The target is a DUF1488 family protein from Gammaproteobacteria.

Target sequence: MEEWTFDYDDHEYKINPRSIEFVGACNGNRYVFRVLASTLNDFFETADDRESAIDNYLENMDDIHRAAESVAAENEENEDSPHFYIEAEDLAEFC

Starting binder sequence: SLEEARAVGEAVEDFRRRLITLLANAEKEGASEEQIRKDLLVLAVKVVRRLRKEGGLSDDEIFRIAMETFNAIVKDEELRAMGEEAVRRALAR

Predicted structure:
Amino acid sequence: MEEWTFDYDDHEYKINPRSIEFVGACNGNRYVFRVLASTLNDFFETADDRESAIDNYLENMDDIHRAAESVAAENEENEDSPHFYIEAEDLAEFC
Amino acid sequence: SLEEARAVGEAVEDFRRRLITLLANAEKEGASEEQIRKDLLVLAVKVVRRLRKEGGLSDDEIFRIAMETFNAIVKDEELRAMGEEAVRRALAR
Repeated sequence: MEEWTFDYDDHEYKINPRSIEFVGACNGNRYVFRVLASTLNDFFETADDRESAIDNYLENMDDIHRAAESVAAENEENEDSPHFYIEAEDLAEFC
Repeated sequence: SLEEARAVGEAVEDFRRRLITLLANAEKEGASEEQIRKDLLVLAVKVVRRLRKEGGLSDDEIFRIAMETFNAIVKDEELRAMGEEAVRRALAR
């Protein structure tokens, strides 16, 4: 089965670098995705702070998860967490 | 309304500024065509979202405003085609 699942509760704000990391599962494996707080806040044109990054993620979570599936399909995972990065162009394609 | 017209004017000015910066950085860094297309799409999506948010504009009007603004700055035909593609993709979302 190649279907991805993303749990709405499975994310965390990190500070080095400022980012949101979230988890998707595929074929029994867990993968960590990172999107920088500045990427979220700049794309959605909000203040560049922690609360805004979290709100941007939560309000657009379904679209961001679709972006994550696309990124995972098109790229090799990194050896160490985070396994994939979400960039502004990925947000532009799906958000 | 006068409020809507002012907001649209501000959005257009912001678009101009960001576009000029984008092109200057692309030239300075020797950006590839692929990278320019990606950067233009991100910019176009942000501009379309802002113009839709300001109200009172159809998608046809947004397309016209965005392309008039873009083409006032960009004279190269290939770059103009890339800009049109980006704006159309942004409106399709």

All structures and binding effects described here are computed, not measured.

What do the binder replacements K46R and E85R do?

Result: The mutant is predicted to weaken binding. Binder K46, in helix 2, forms a salt bridge and a backbone hydrogen bond with target D42 and rests against target F43. Binder E85 has no steady contact. Arginine keeps the charge at 46 but may fit poorly, though the mutant's placement is too uncertain to tell. The starting sequence remains the working design, the best so far.

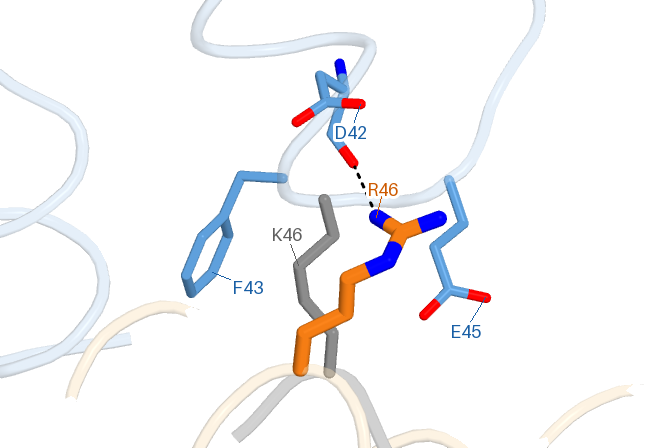
K46R near target D42, F43 and E45, with the old side chain gray, the new one orange and target residues blue. Only one of the repeated predictions is pictured each time, with dashes for its possible hydrogen bonds; the text counts only contacts that most of the models share.

How does the binder respond to V45A with R93K?

Result: The modelled interaction gets stronger, and this becomes the working design. Binder A45 touches target F43 and A92, as valine did. At the binder's tail, lysine keeps a backbone hydrogen bond to target E93 and avoids arginine's closeness to target R66. Binder R49 also gains contact with target F43. Less charge repulsion or a closer fit could be responsible.

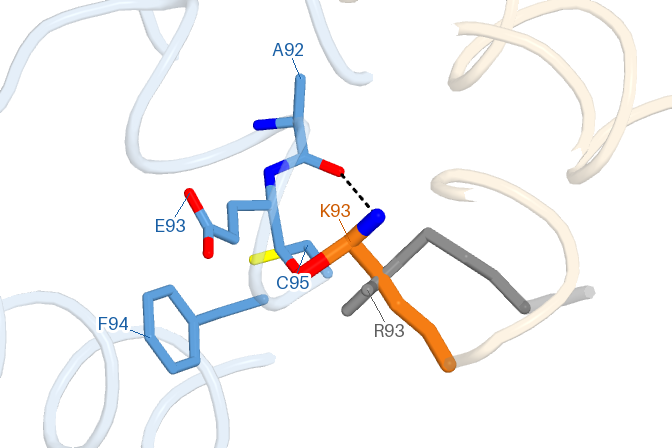
R93K beside target A92, E93, F94 and C95.

What happens with K46I alone?

Result: It is predicted to diminish binding sharply. Isoleucine cannot make lysine's salt bridge or hydrogen bond to target D42, which this version of the binder appears to need.

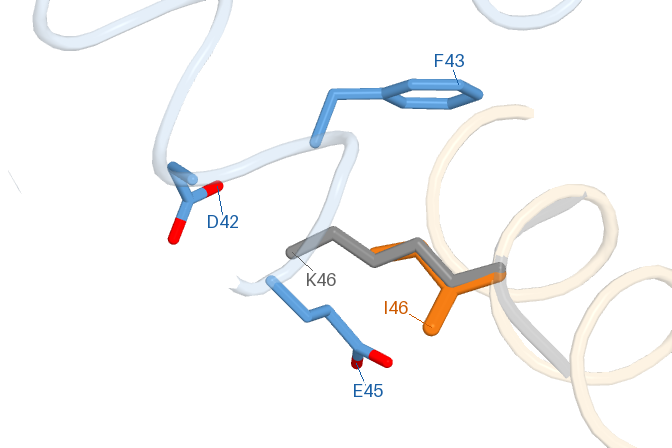
K46I, overlaid on the earlier pose, near target D42, F43 and E45.

What about K46R together with K93R?

Result: The modelled interaction gets much weaker, with no dependable pose. Both binder positions stay positive, so charge alone seems insufficient. The bulkier arginine tip may disturb the contacts with target D42 or E93.

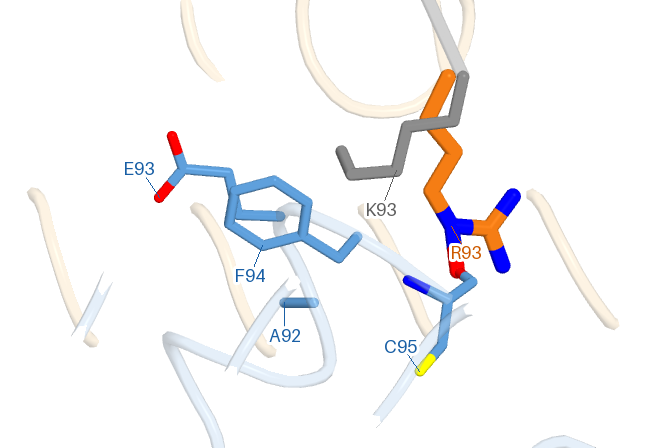
K93R beside target A92, E93, F94 and C95.

How does V42L fare?

Result: This replacement is predicted to weaken binding. Binder V42 sits against target A88 and E89. Leucine is also hydrophobic but reaches farther, and the uncertain docking suggests limited room.

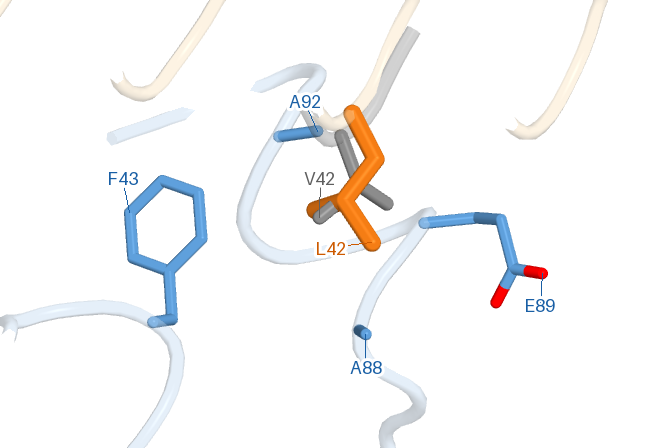
V42L among target F43, A88, E89 and A92.

What follows from R18Y, R50Q and R89L?

Result: Predicted binding falls steeply. Binder R18, in helix 1, pairs with target E45, which binder R50 only grazes. Binder R89, in helix 4, pairs with target E93. Removing these positive charges probably leaves the acidic surface short of partners.

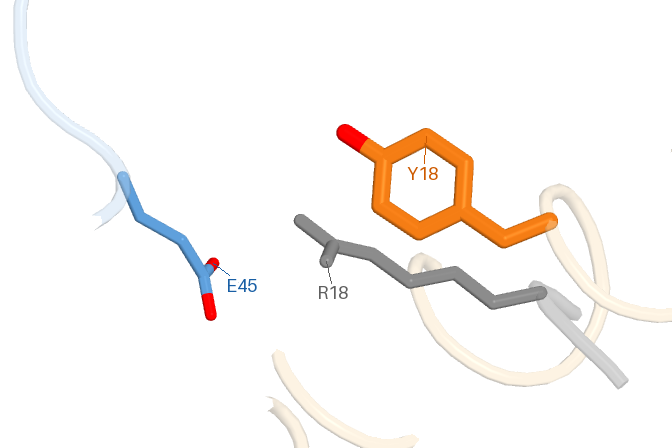
R18Y near target E45.

What is the effect of D14N, L43A and K46I?

Result: The combination is predicted to boost binding greatly and becomes the working design. Binder D14 placed a negative charge near target E45, whereas neutral asparagine hydrogen bonds to it. Binder I46 lies against target F43 and E45, and position 43 makes no steady contact before or after. Binder R18 gains a salt bridge to target D42 and R50 gains one to target E45, while R49 loses its contact with target F43.

K46I was costly alone, so its effect depends on the accompanying replacements. Plausibly, the repulsion is relieved and R18 takes over lysine's role.

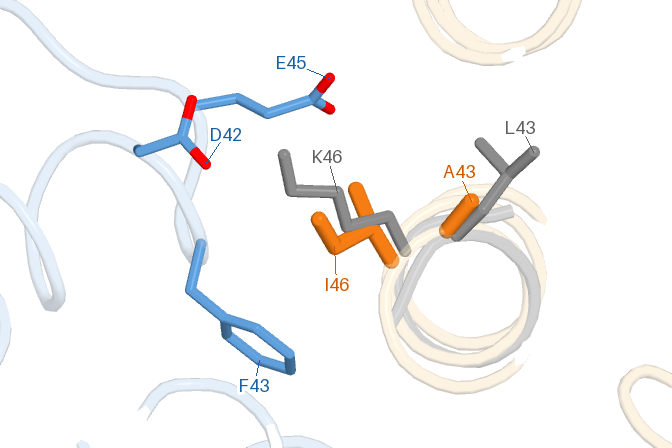
K46I and L43A, shown with target D42, F43 and E45.

What do N14T and R49Y do to this design?

Result: The modelled interaction becomes far weaker and the pose unreliable. Threonine may be too short to reach target E45. Binder R49 leans on target F44 and hydrogen bonds to target N60, a pairing that rigid tyrosine may not reproduce.

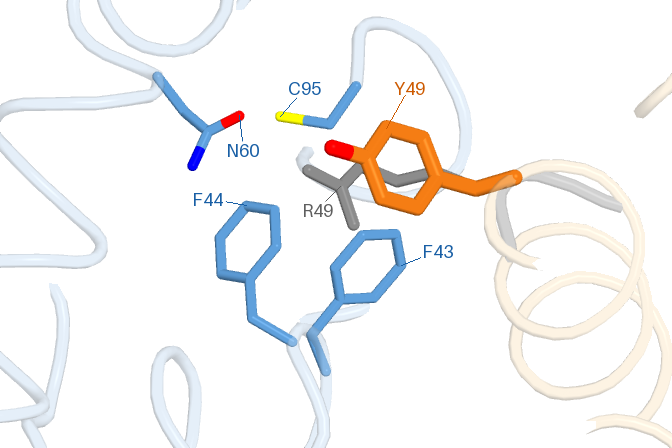
R49Y, overlaid on the earlier pose, near target F43, F44, N60 and C95.

How do N14Y, L41N and K93F play out?

Result: They are predicted to weaken binding substantially. Binder L41 by now only brushes target A92, so it has little contact to lose. The other replacements remove the amide that bonds to target E45 and the positive charge beside target E93. These are possible causes, but the mutant cannot be placed reliably.

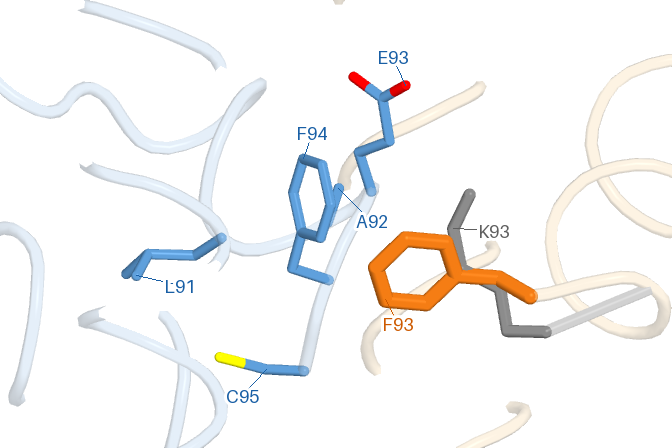
K93F, overlaid on the earlier pose, near target A92, E93, F94 and C95.

What does L41H do on its own?

Result: It is predicted to diminish binding. Histidine contacts both target A92 and E93, improving on leucine's reach, so the contacts do not explain the decline.

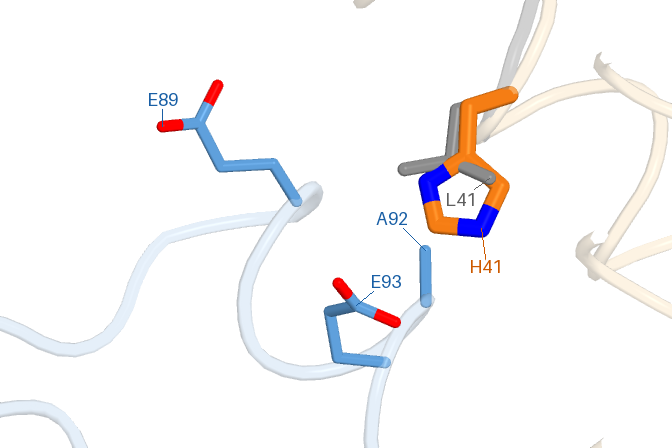
L41H beside target E89, A92 and E93.

And N14Y paired with L41W?

Result: The modelled interaction gets much weaker, and no clear pose emerges. Tyrosine may disrupt the hydrogen bond to target E45, or tryptophan may be too broad beside target A92.

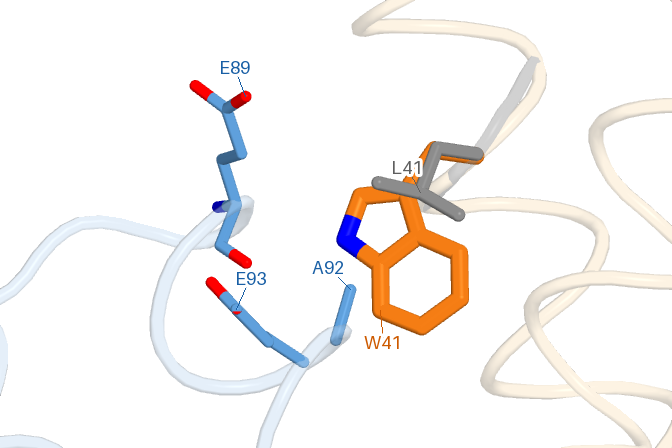
L41W, overlaid on the earlier pose, beside target E89, A92 and E93.

What comes of N14D, L41I and V42M?

Result: A large loss of binding is predicted. Aspartate restores the negative charge that faced target E45. Methionine, like leucine earlier, may crowd target A88 and E89. The part played by binder I41 is unknown.

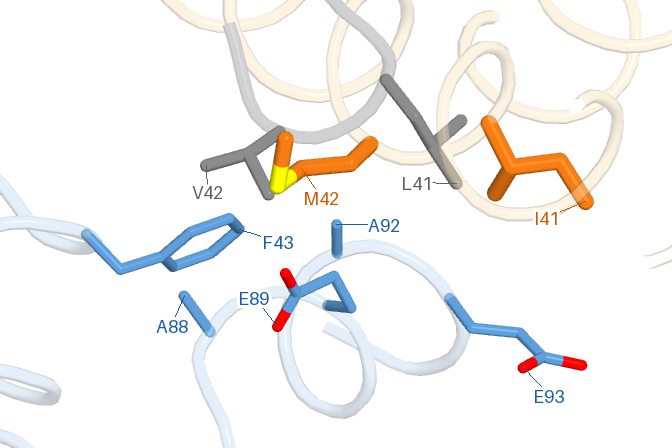
V42M and L41I near target F43, A88, E89, A92 and E93.

How does the binder take A45W, I46Y and K93E?

Result: The mutant is predicted to diminish binding severely. Large rings replace the compact binder side chains that meet target F43, probably overfilling the space. Glutamate also puts a like charge where lysine touched target E93.

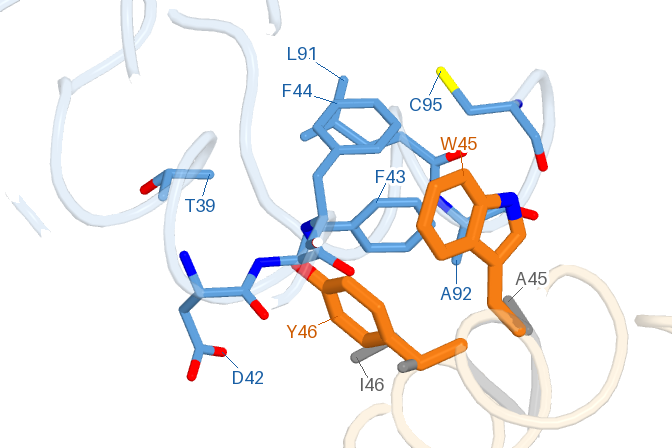
I46Y and A45W, overlaid on the earlier pose, near target D42, F43, F44 and A92.

What about I46L with R49V?

Result: Modelled binding is far weaker, with the binder's position left uncertain. Leucine shifts the branch point of the side chain against target F43 and E45. Valine cannot hydrogen bond to target N60 and may fall short of target F44.

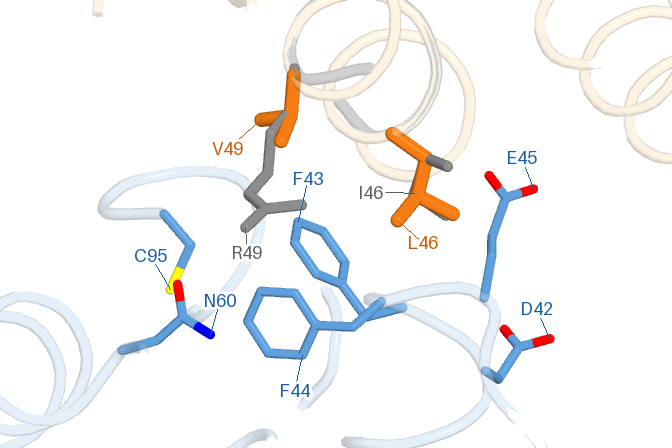
R49V and I46L, overlaid on the earlier pose, near target F43, F44, E45 and N60.

What does R50I change?

Result: This single replacement is predicted to weaken binding greatly. Isoleucine still touches target E45, but the salt bridge disappears, along with binder N14's hydrogen bond to the same glutamate. Hydrophobic contact seems a poor substitute for these linked polar interactions.

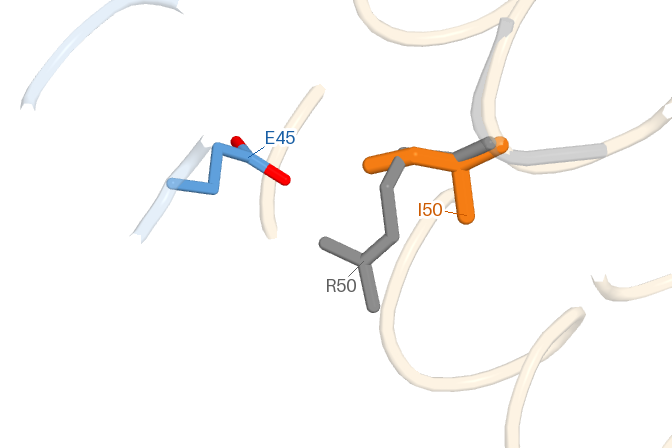
R50I beside target E45.

How do V42D, F63L and K93R turn out?

Result: The modelled interaction weakens drastically. Aspartate brings a negative charge to valine's spot against target A88 and E89, a likely mismatch. Binder F63, in helix 3, has no steady target contact, and arginine at 93 may again approach target R66. No trustworthy pose is available to separate these effects.

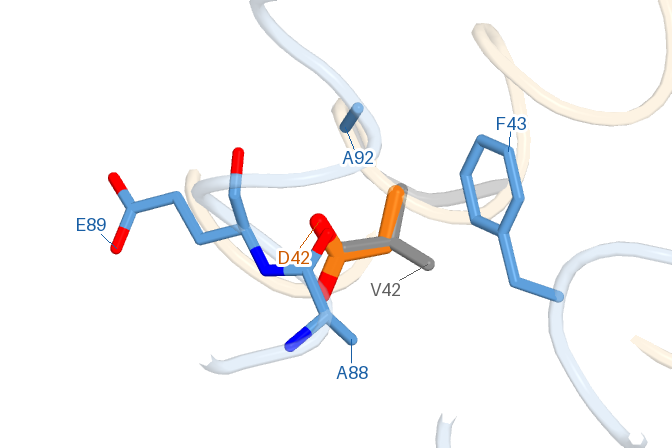
V42D, overlaid on the earlier pose, among target F43, A88, E89 and A92.

What happens with N14K, K38N and R49I?

Result: Together they are predicted to diminish binding heavily. Lysine at 14 could attract target E45, but may be too long for asparagine's place. The mutant also gives up binder K38's salt bridge to target E89 and R49's hydrogen bond to target N60.

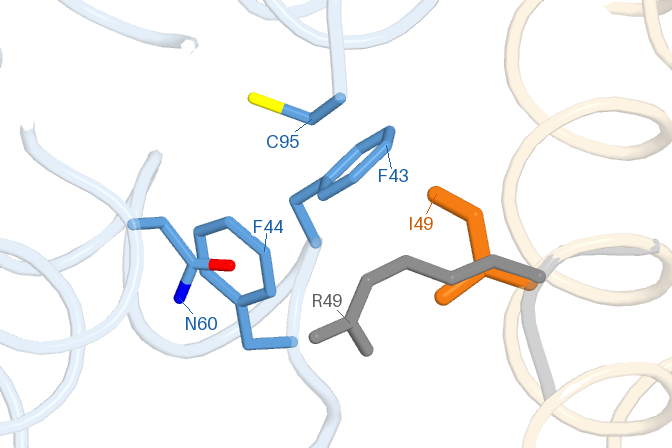
R49I, overlaid on the earlier pose, near target F43, F44, N60 and C95.

What is the effect of L41G, I46L and R49Y?

Result: Predicted binding drops markedly. Glycine offers no side chain to target A92 and may loosen binder helix 2, while leucine reshapes the contact with target F43. Every mutant lacking binder R49 has fared poorly in the predictions, although each carries other changes.

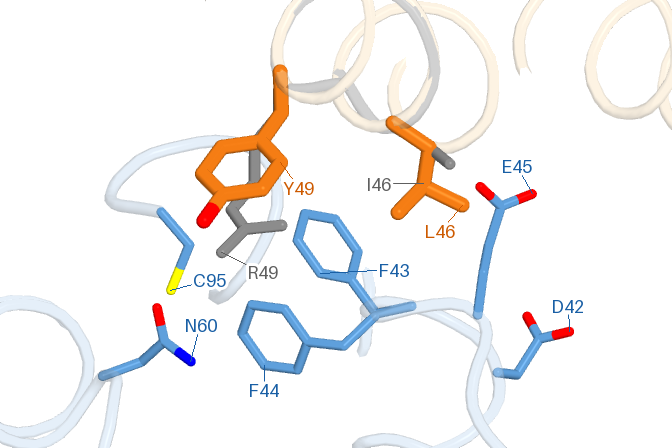
R49Y and I46L, overlaid on the earlier pose, near target F43, F44, E45 and N60.

How does L41Y fare?

Result: It is predicted to strengthen binding and is kept. Where leucine grazed target A92, tyrosine lies across target E89, A92 and E93 and hydrogen bonds to E93. Binder R18 also gains a hydrogen bond to the backbone of target D42. The ring's reach and its hydroxyl may supply what histidine did not.

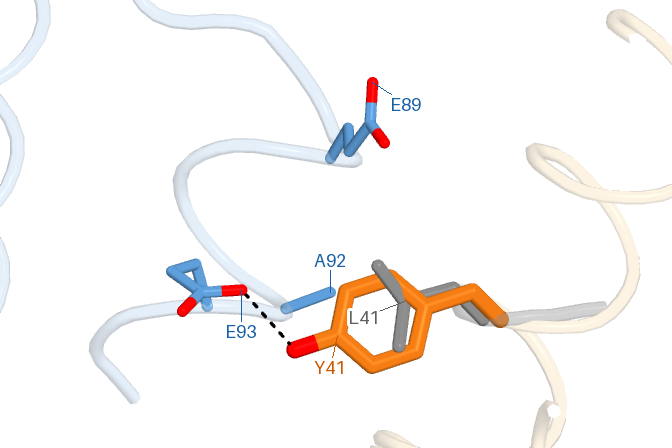
L41Y beside target E89, A92 and E93.

The best design overall carries D14N, L41Y, L43A, V45A, K46I and R93K. It is predicted to bind far more strongly than the starting binder, with a confidently modelled interface.

Final binder sequence: SLEEARAVGEAVENFRRRLITLLANAEKEGASEEQIRKDLYVAAAIVVRRLRKEGGLSDDEIFRIAMETFNAIVKDEELRAMGEEAVRRALAK

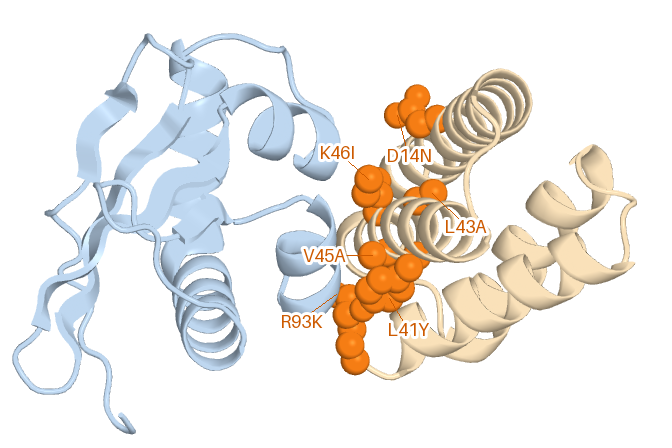
The final complex, with the target pale blue, the binder pale orange and side chains that differ from the start as orange spheres.

The predictions favor compact hydrophobic side chains along binder helix 2: V42 against target A88 and E89, A45 against target F43 and A92, and I46 against target F43. Isoleucine is favored only alongside N14 and A43, where R18 pairs with target D42.

Around this center, they favor positive or hydrogen-bonding partners for the target's acids. Binder N14, R18 and R50 surround target E45, while K38, Y41, R89 and K93 meet the stretch from target E89 to C95. Binder R49 adds contacts with target F44 and N60. Single replacements give the clearest support to V42, Y41 and R50.

The predictions disfavor losing the salt bridges to target D42 and E45 and lengthening binder position 42. With less certainty, since these changes came in groups, they also disfavor acids at binder positions 14, 42 and 93, large rings at 14, 45 and 46, and replacing R49.